User: The target is a DUF2188 domain-containing protein: MGKNQHVTPHPSGGWQVKGEGNQKATKVTDTKQEAIDIARQIAKNQGSELIIHGKDGKIQSKDSHGNDPFPPKG

The starting nanobody, numbered sequentially rather than by an antibody scheme, is: QVQLVESGGGLVQAGGSLRLSCAASGSIDYIKIMGWYRQAPGKERELVAAISITERTKYADSVKGRFTISRDNAKNTVYLQMNSLKPEDTAVYYCNFNIYDDDVPGGEPENYWGKGTPVTVSS

In silico complex, binder last:
């Protein structure tokens, strides 16, 4: 079972993929989408969670057990 | 702005199969959840299937074992493979994407809906 994967802003600009608790980024990318794609594959392959942060560094999204939020109605 | 376009609907006999597609275009940072909903005449819209960014899935009980949701993140596209179709599956099918865009103030996700694709299953 691998570490949860975080997508965060990189201090020098761009985005980074980092295992939870690690000090060193697994990958630094120019775009958030590229970082998300890398982190998603790692988390999926390891059975761990993907945690995506916004530009302000705050967590926007965790890949949890449920699909929240779904629209409550159509 | 983001636009969703469904395709693949139509008329099919009971027991048959259809594959629905829905692609998003526009300014998108990422799509957290892609889903399919359906609405039969005179009924409320109901969830059919949803898939997370790491491909964890959820299905309505009425479609489990018959429908399969999948996503292609590179194309911002969701699919619904519908097998063993029944007349009660007749509905307009809508895709729904839960989309994040960091350029939106607050960074809150928005839900986008397609216009719908009709599916008719004849007996």
């Amino acid at each position: 079972m691998g570490k949860n994967q975080h997508v965060t802003p990189h201090p020098s600009g761009g985005w980074q993929v980092k295992g939870e608790g690690n000090q060193k980024a697994t990958k630094v990318t120019d775009t958030k989408q590229e970082a998300i794609d890398i982190a998603r594959q790692i988390a999926k392959n390891q059975g761990s969670e993907l945690i995506i942060h916004g530009k302000d560094g705050k967590i926007q999204s965790k890949d949890s057990h449920g699909n929240d939020p779904f629209p409550p109605k159509g | 702005q983001v636009q969703l376009v469904e395709s693949g609907g139509g008329l099919v006999q009971a027991g048959g199969s259809l594959r629905l597609s829905c692609a998003a275009s526009g300014s998108i940072d990422y799509i957290k959840i892609m889903g399919w909903y359906r609405q039969a005449p005179g009924k409320e819209r109901e969830l059919v299937a949803a898939i997370s960014i790491t491909e964890r899935t959820k299905y309505a009980d009425s479609v489990k074992g018959r429908f399969t949701i999948s996503r292609d993140n590179a194309k911002n596209t969701v699919y619904l493979q519908m097998n063993s179709l029944k007349p009660e599956d007749t509905a307009v099918y809508y895709c729904n994407f839960n989309i994040y865009d960091d350029d939106v103030p607050g960074g809150e996700p928005e839900n986008y809906w397609g216009k719908g694709t009709p599916v008719t299953v004849s007996s």

Which site are we looking at?

Advisor: It spans the target's helix from K32 to R40, strands carrying W15, L50, I52 and Q60 to K62, and loops including the tail out to G74. The starting nanobody has no reliable placement on the target. Every structure and binding effect here comes from computational prediction, not measurement.

User: Do D102→K and D103→G, together in CDR3, reduce the binder's hold on the target?

Advisor: Yes, the predicted hold is reduced. The pair replaces two negative side chains with a positive one and a flexible glycine, but neither version has a settled pose, so contacts cannot say why.

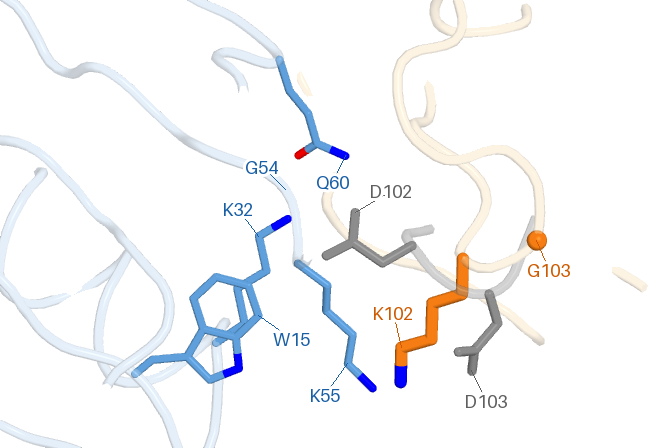
D102→K and D103→G with target W15, K32, K55 and Q60, showing old side chains in gray, new ones in orange and target residues in blue. Each close-up shows one of several predicted models, with close polar atoms joined by dashes; the discussion ignores those that don't recur across predictions.

User: Does binding get worse or better with I33→P in CDR1?

Advisor: Worse, the prediction says. Proline restricts the backbone and might distort the loop, though the pose is too uncertain to tell.

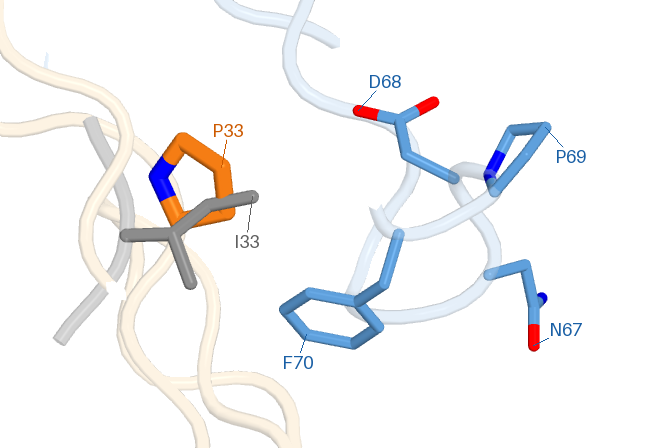
I33→P with target N67, D68, P69 and F70.

User: Summarise the binding consequence of R56→Y in CDR2.

Advisor: Essentially unaltered predicted binding. Trading a positive charge for an aromatic ring leaves the placement unresolved, so the starting sequence remains the parent.

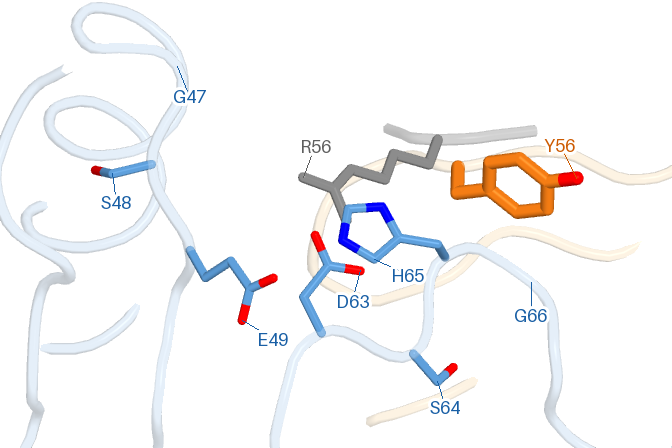
R56→Y with target E49, D63, S64 and H65.

User: Before I order S52→N with I53→F, both in CDR2, do they hurt binding?

Advisor: No, they are predicted to help greatly, and this design becomes the parent sequence. A defined pose emerges, with binder N52 against target F70 and binder F53 against target L50, I52, S61 and K62. A large ring plausibly suits that partly hydrophobic strand surface, but the credit belongs to the pair.

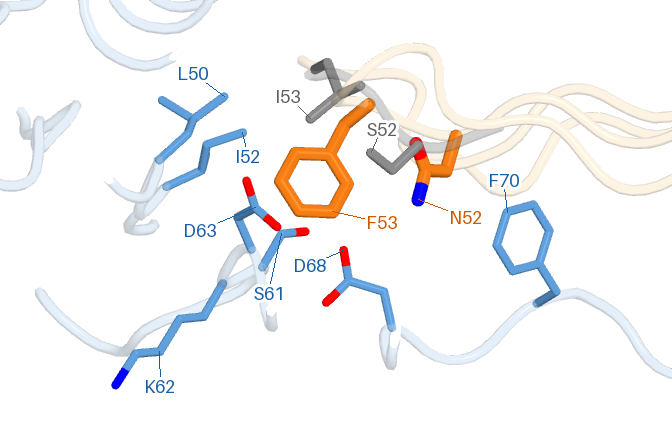
S52→N and I53→F with target L50, I52, S61, K62 and F70.

User: How would you describe the impact of K58→W in CDR2?

Advisor: Negligible, by prediction, so K58 stays. Lysine already lies against target F70, and tryptophan also reaches target P71. Other contacts shift, and binder Y37 loses its hydrogen bond to the target's P72 backbone, so gains and losses may cancel.

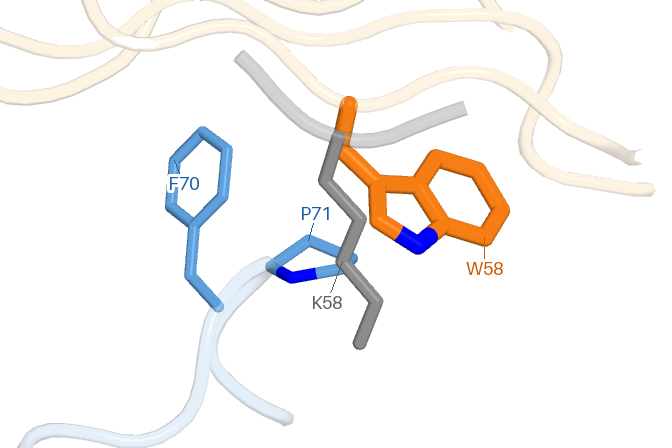
K58→W with target F70 and P71.

User: Does T54→S in CDR2 loosen the binder's hold?

Advisor: No, the modelled hold is about the same, and T54 stays. Both side chains touch target D63, and serine adds a hydrogen bond to it. An exposed hydrogen bond competes with water, which may be why it earns little.

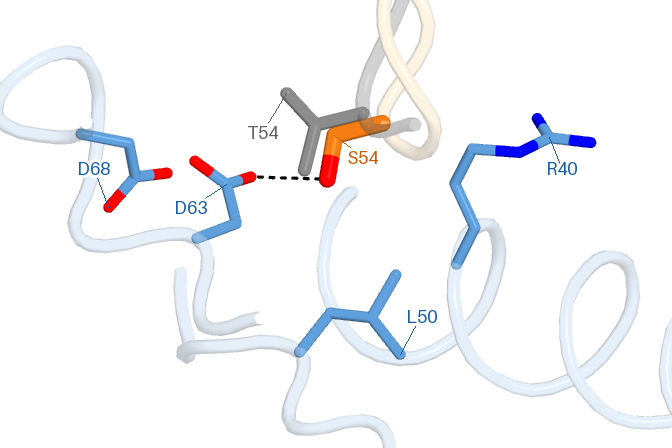
T54→S with target R40, L50 and D63.

User: Is binding worse or better with T54→H plus Y100→Q in CDR3?

Advisor: Far worse, as predicted, and the pose becomes unreliable. In the parent sequence, T54 rests on target D63, while Y100 lies against target Q60 and hydrogen-bonds to its backbone. Histidine may crowd the first spot and glutamine removes a ring from the second; either could be responsible.

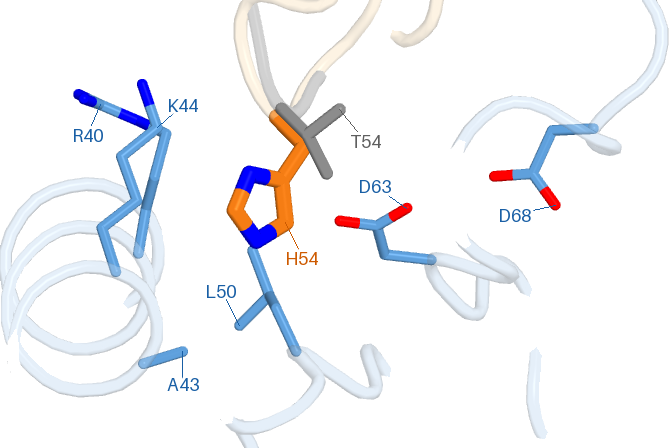
T54→H with target R40, L50 and D63.

User: Sum up what Y100→N does by itself.

Advisor: It reduces predicted binding. Asparagine still touches target Q60 but loses the hydrogen bond to its backbone, and new CDR2 contacts with target L50 and H65 do not compensate. A small polar side chain seems a poor substitute for tyrosine here.

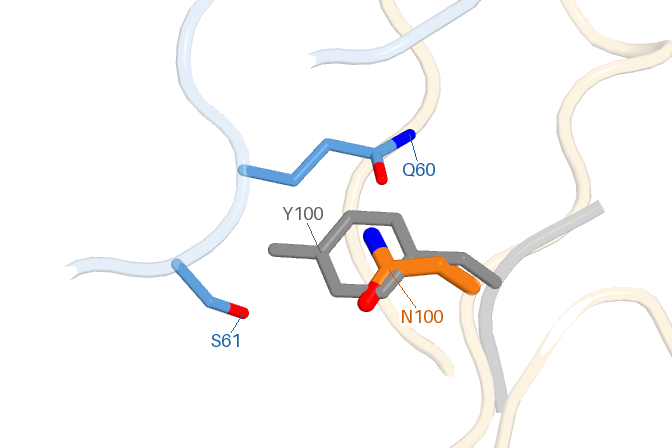
Y100→N with target Q60 and S61.

User: Would ordering I33→V with N52→K cost me any binding?

Advisor: Yes, binding is expected to suffer. Binder I33 covers target F70 and P71, whereas the shorter valine reaches only P71. The lysine keeps target F70 and adds a hydrogen bond to the target's D68 backbone, but binder L47 loses target K73. A poorer fit along the tail may be the cause, through either mutation.

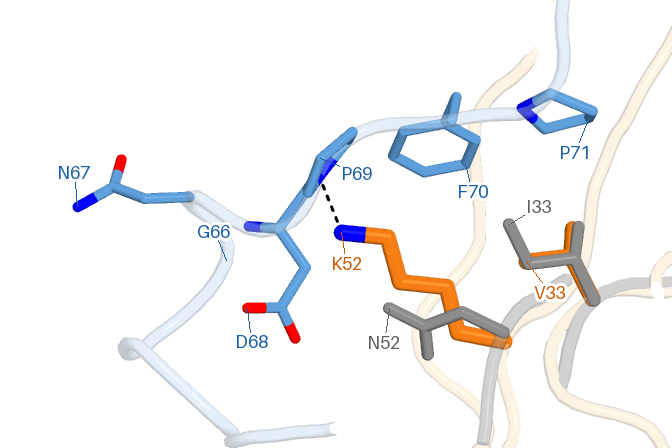
I33→V and N52→K with target D68, F70 and P71.

User: What is the impact of E55→D in CDR2?

Advisor: Negligible in the prediction, so E55 stays. The shorter aspartate gives up packing against target R40 but keeps the salt bridge, suggesting that either acid can serve.

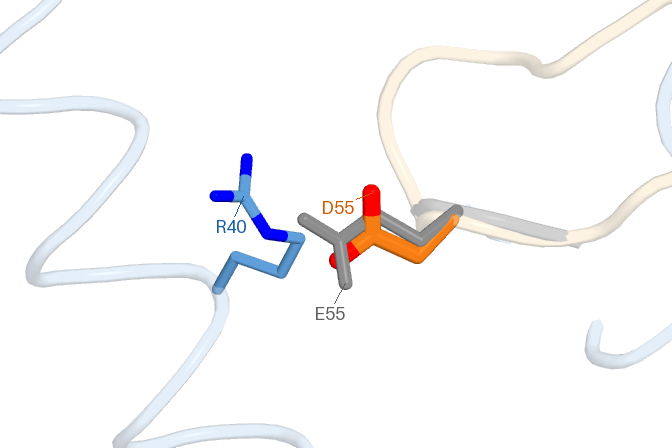
E55→D with target R40.

User: Do F53→H and E55→V together weaken the hold?

Advisor: Yes, the computed hold is weaker. Histidine, smaller and more polar than phenylalanine, keeps target I52 and S61 but loses L50 and K62. Valine touches target R40 but cannot form a salt bridge. Both losses are plausible causes, and this design cannot separate them.

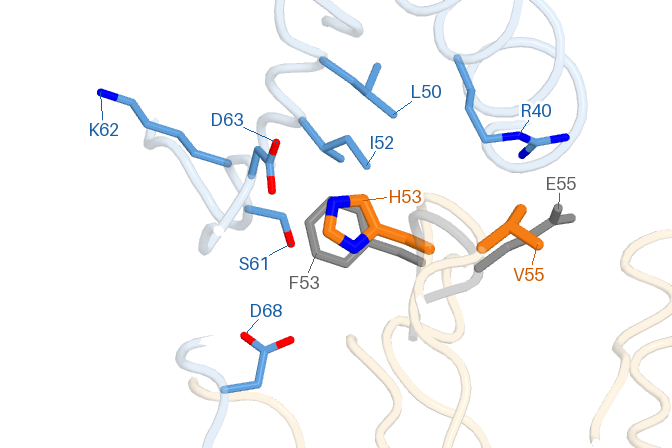
F53→H and E55→V with target R40, L50, I52, S61 and K62.

User: Worse or better with N52→I?

Advisor: Neither, going by the prediction, and N52 stays. Isoleucine keeps the contact with target F70 and adds one with target D63. The position apparently does not require a polar side chain.

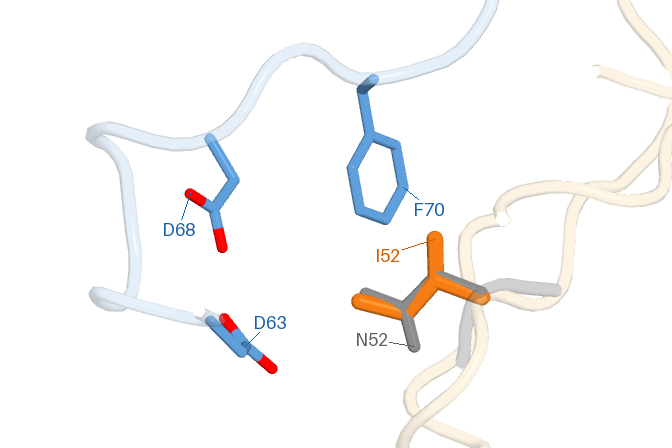
N52→I with target D63, D68 and F70.

User: Summarise the effect of Y30→L in CDR1 with A50→I in CDR2.

Advisor: Greatly reduced predicted binding, with no dependable pose. Binder Y30 bridges the target's helix and strands, touching K32, I36, I52 and S61 and hydrogen-bonding to S61. Leucine has neither its ring nor its hydroxyl. Binder A50 sits against target F70 and P71, where isoleucine may be too bulky. Either mutation could be to blame.

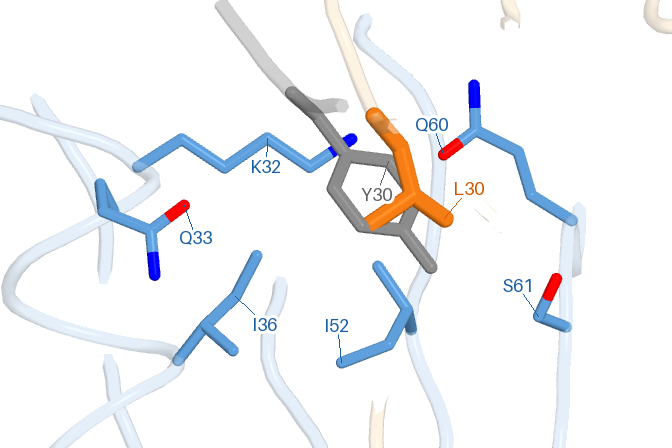
Y30→L with target K32, I36, I52 and S61.

User: Before Y100→F goes on the order sheet, does it hurt binding?

Advisor: No, it is predicted to be essentially neutral, and Y100 stays. Phenylalanine lies against target Q60 without the backbone hydrogen bond. Asparagine lost that same bond and fared worse, so the ring probably matters more than the hydroxyl.

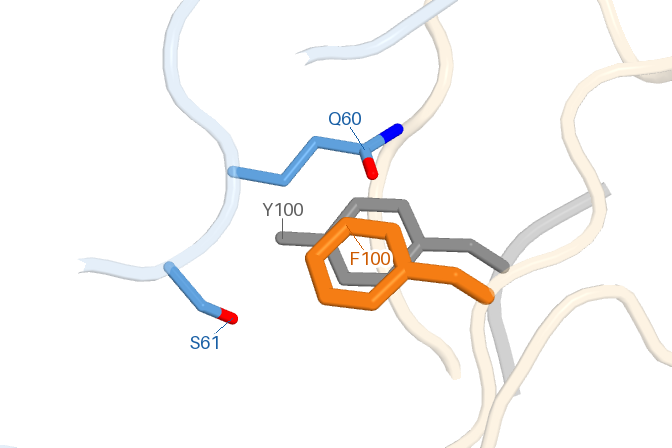
Y100→F with target Q60 and S61.

User: How would you describe the impact of Y30→V with F53→Y?

Advisor: Strongly negative in the prediction, which no longer settles on a pose. Valine is probably too short to bridge target I36 and S61 as Y30 does, and the new tyrosine brings a hydroxyl toward hydrophobic target L50 and I52. Both designs that replace Y30 lose the pose, though each carries a second mutation.

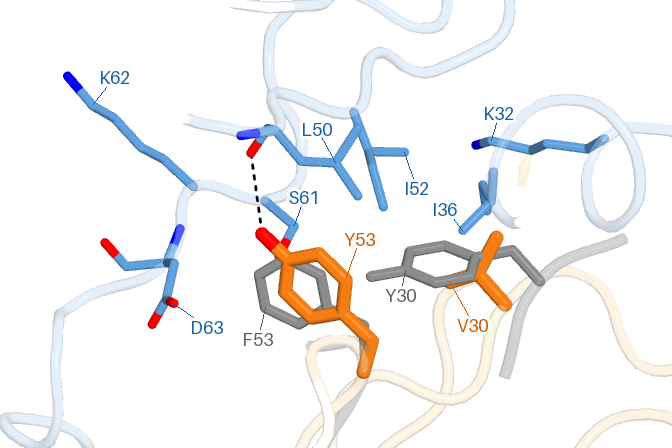
Y30→V and F53→Y with target I36, L50, I52 and S61.

User: Do I51→L in CDR2 and P105→Q in CDR3 reduce the hold?

Advisor: Yes, the predicted hold is reduced. Binder position 51 only grazes target F70 either way, and glutamine loses proline's faint contact with target D56. Binder G106 also loses its backbone hydrogen bond to D56. These small changes explain little; altered loop shape is one possibility.

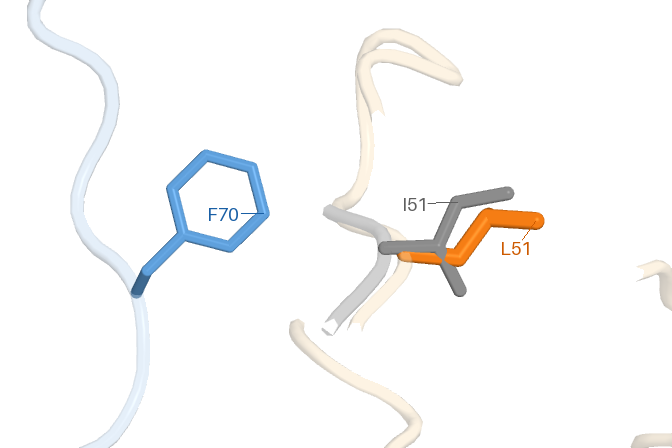
I51→L with target F70.

User: Does binding get worse or better with D29→S in CDR1?

Advisor: Better, according to the prediction, and this becomes the parent sequence. Serine, like aspartate, merely brushes target K32 and Q33. Its neighbours change more: binder Y30 hydrogen-bonds to target Q60 while losing its packing on S61, and binder K32 gains contact with target S61 and a hydrogen bond to the Q60 backbone. The benefit may therefore be indirect, through how CDR1 sits.

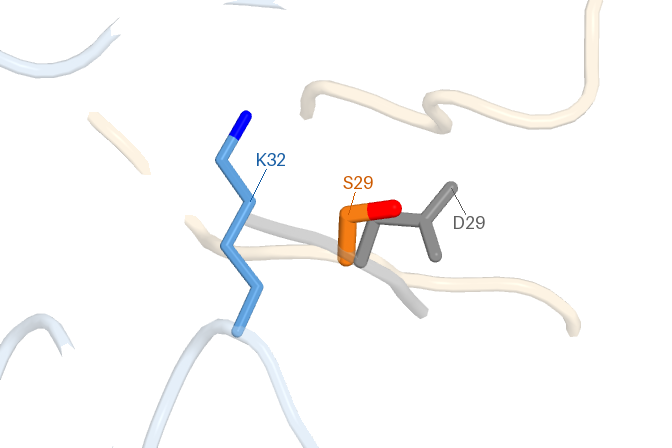
D29→S with target K32.

User: Sum up the consequence of K32→D in the binder's CDR1.

Advisor: Enhanced predicted binding, and the mutation is kept. Aspartate replaces lysine's contacts with target Q60 and S61 with a hydrogen bond to S61. Binder Y30 regains its packing on target S61 and the binder's G107 backbone bonds to target Q60, although binder L47 loses target K73. A short acid may suit this lysine-rich face better than a long positive side chain.

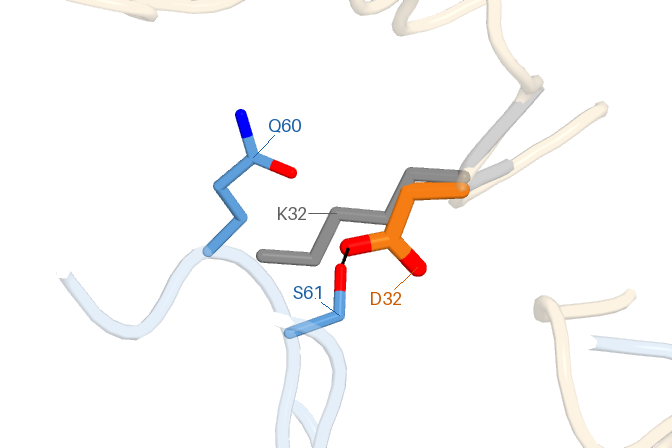
Binder K32→D with target Q60 and S61.

User: Which design is best overall?

Advisor: The one carrying D29→S, K32→D, S52→N and I53→F. Its predicted binding is far better than the start's, with a confidently modelled interface. Its sequence is: QVQLVESGGGLVQAGGSLRLSCAASGSISYIDIMGWYRQAPGKERELVAAINFTERTKYADSVKGRFTISRDNAKNTVYLQMNSLKPEDTAVYYCNFNIYDDDVPGGEPENYWGKGTPVTVSS

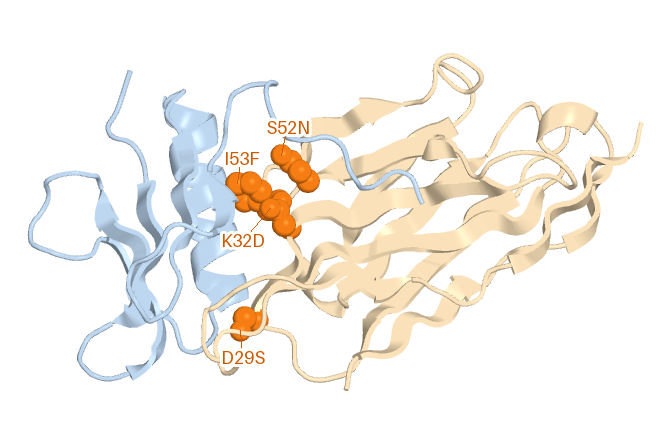
The final complex, with the target pale blue, the binder pale orange and side chains that differ from the start as orange spheres.

User: What does this target want from a binder?

Advisor: The predictions favor aromatic side chains on its helix and strands: binder Y30 across target K32, I36, I52 and S61, binder F53 on target L50 and I52, and tyrosine or phenylalanine at binder 100 against target Q60. Only the last is tested by single mutations.

Around these, they favor serine over aspartate at binder 29 and aspartate over lysine at binder 32. Charges pair up in the final model: binder E55 with target R40, binder R56 with target D63, and binder D102 and D103 with target K32 and K55 respectively. The target's tail, F70 to G74, lies along binder A50, K58 and framework residues Y37, R45, L47 and W113.

Binder positions 52, 54, 55 and 58 tolerate isoleucine, serine, aspartate and tryptophan respectively, without clear gain. The predictions disfavor asparagine at binder 100 and, in the starting sequence, proline at 33. On the weaker evidence of paired mutations, they also argue against replacing Y30 or F53, enlarging A50 or T54, and removing the acids at 55, 102 and 103.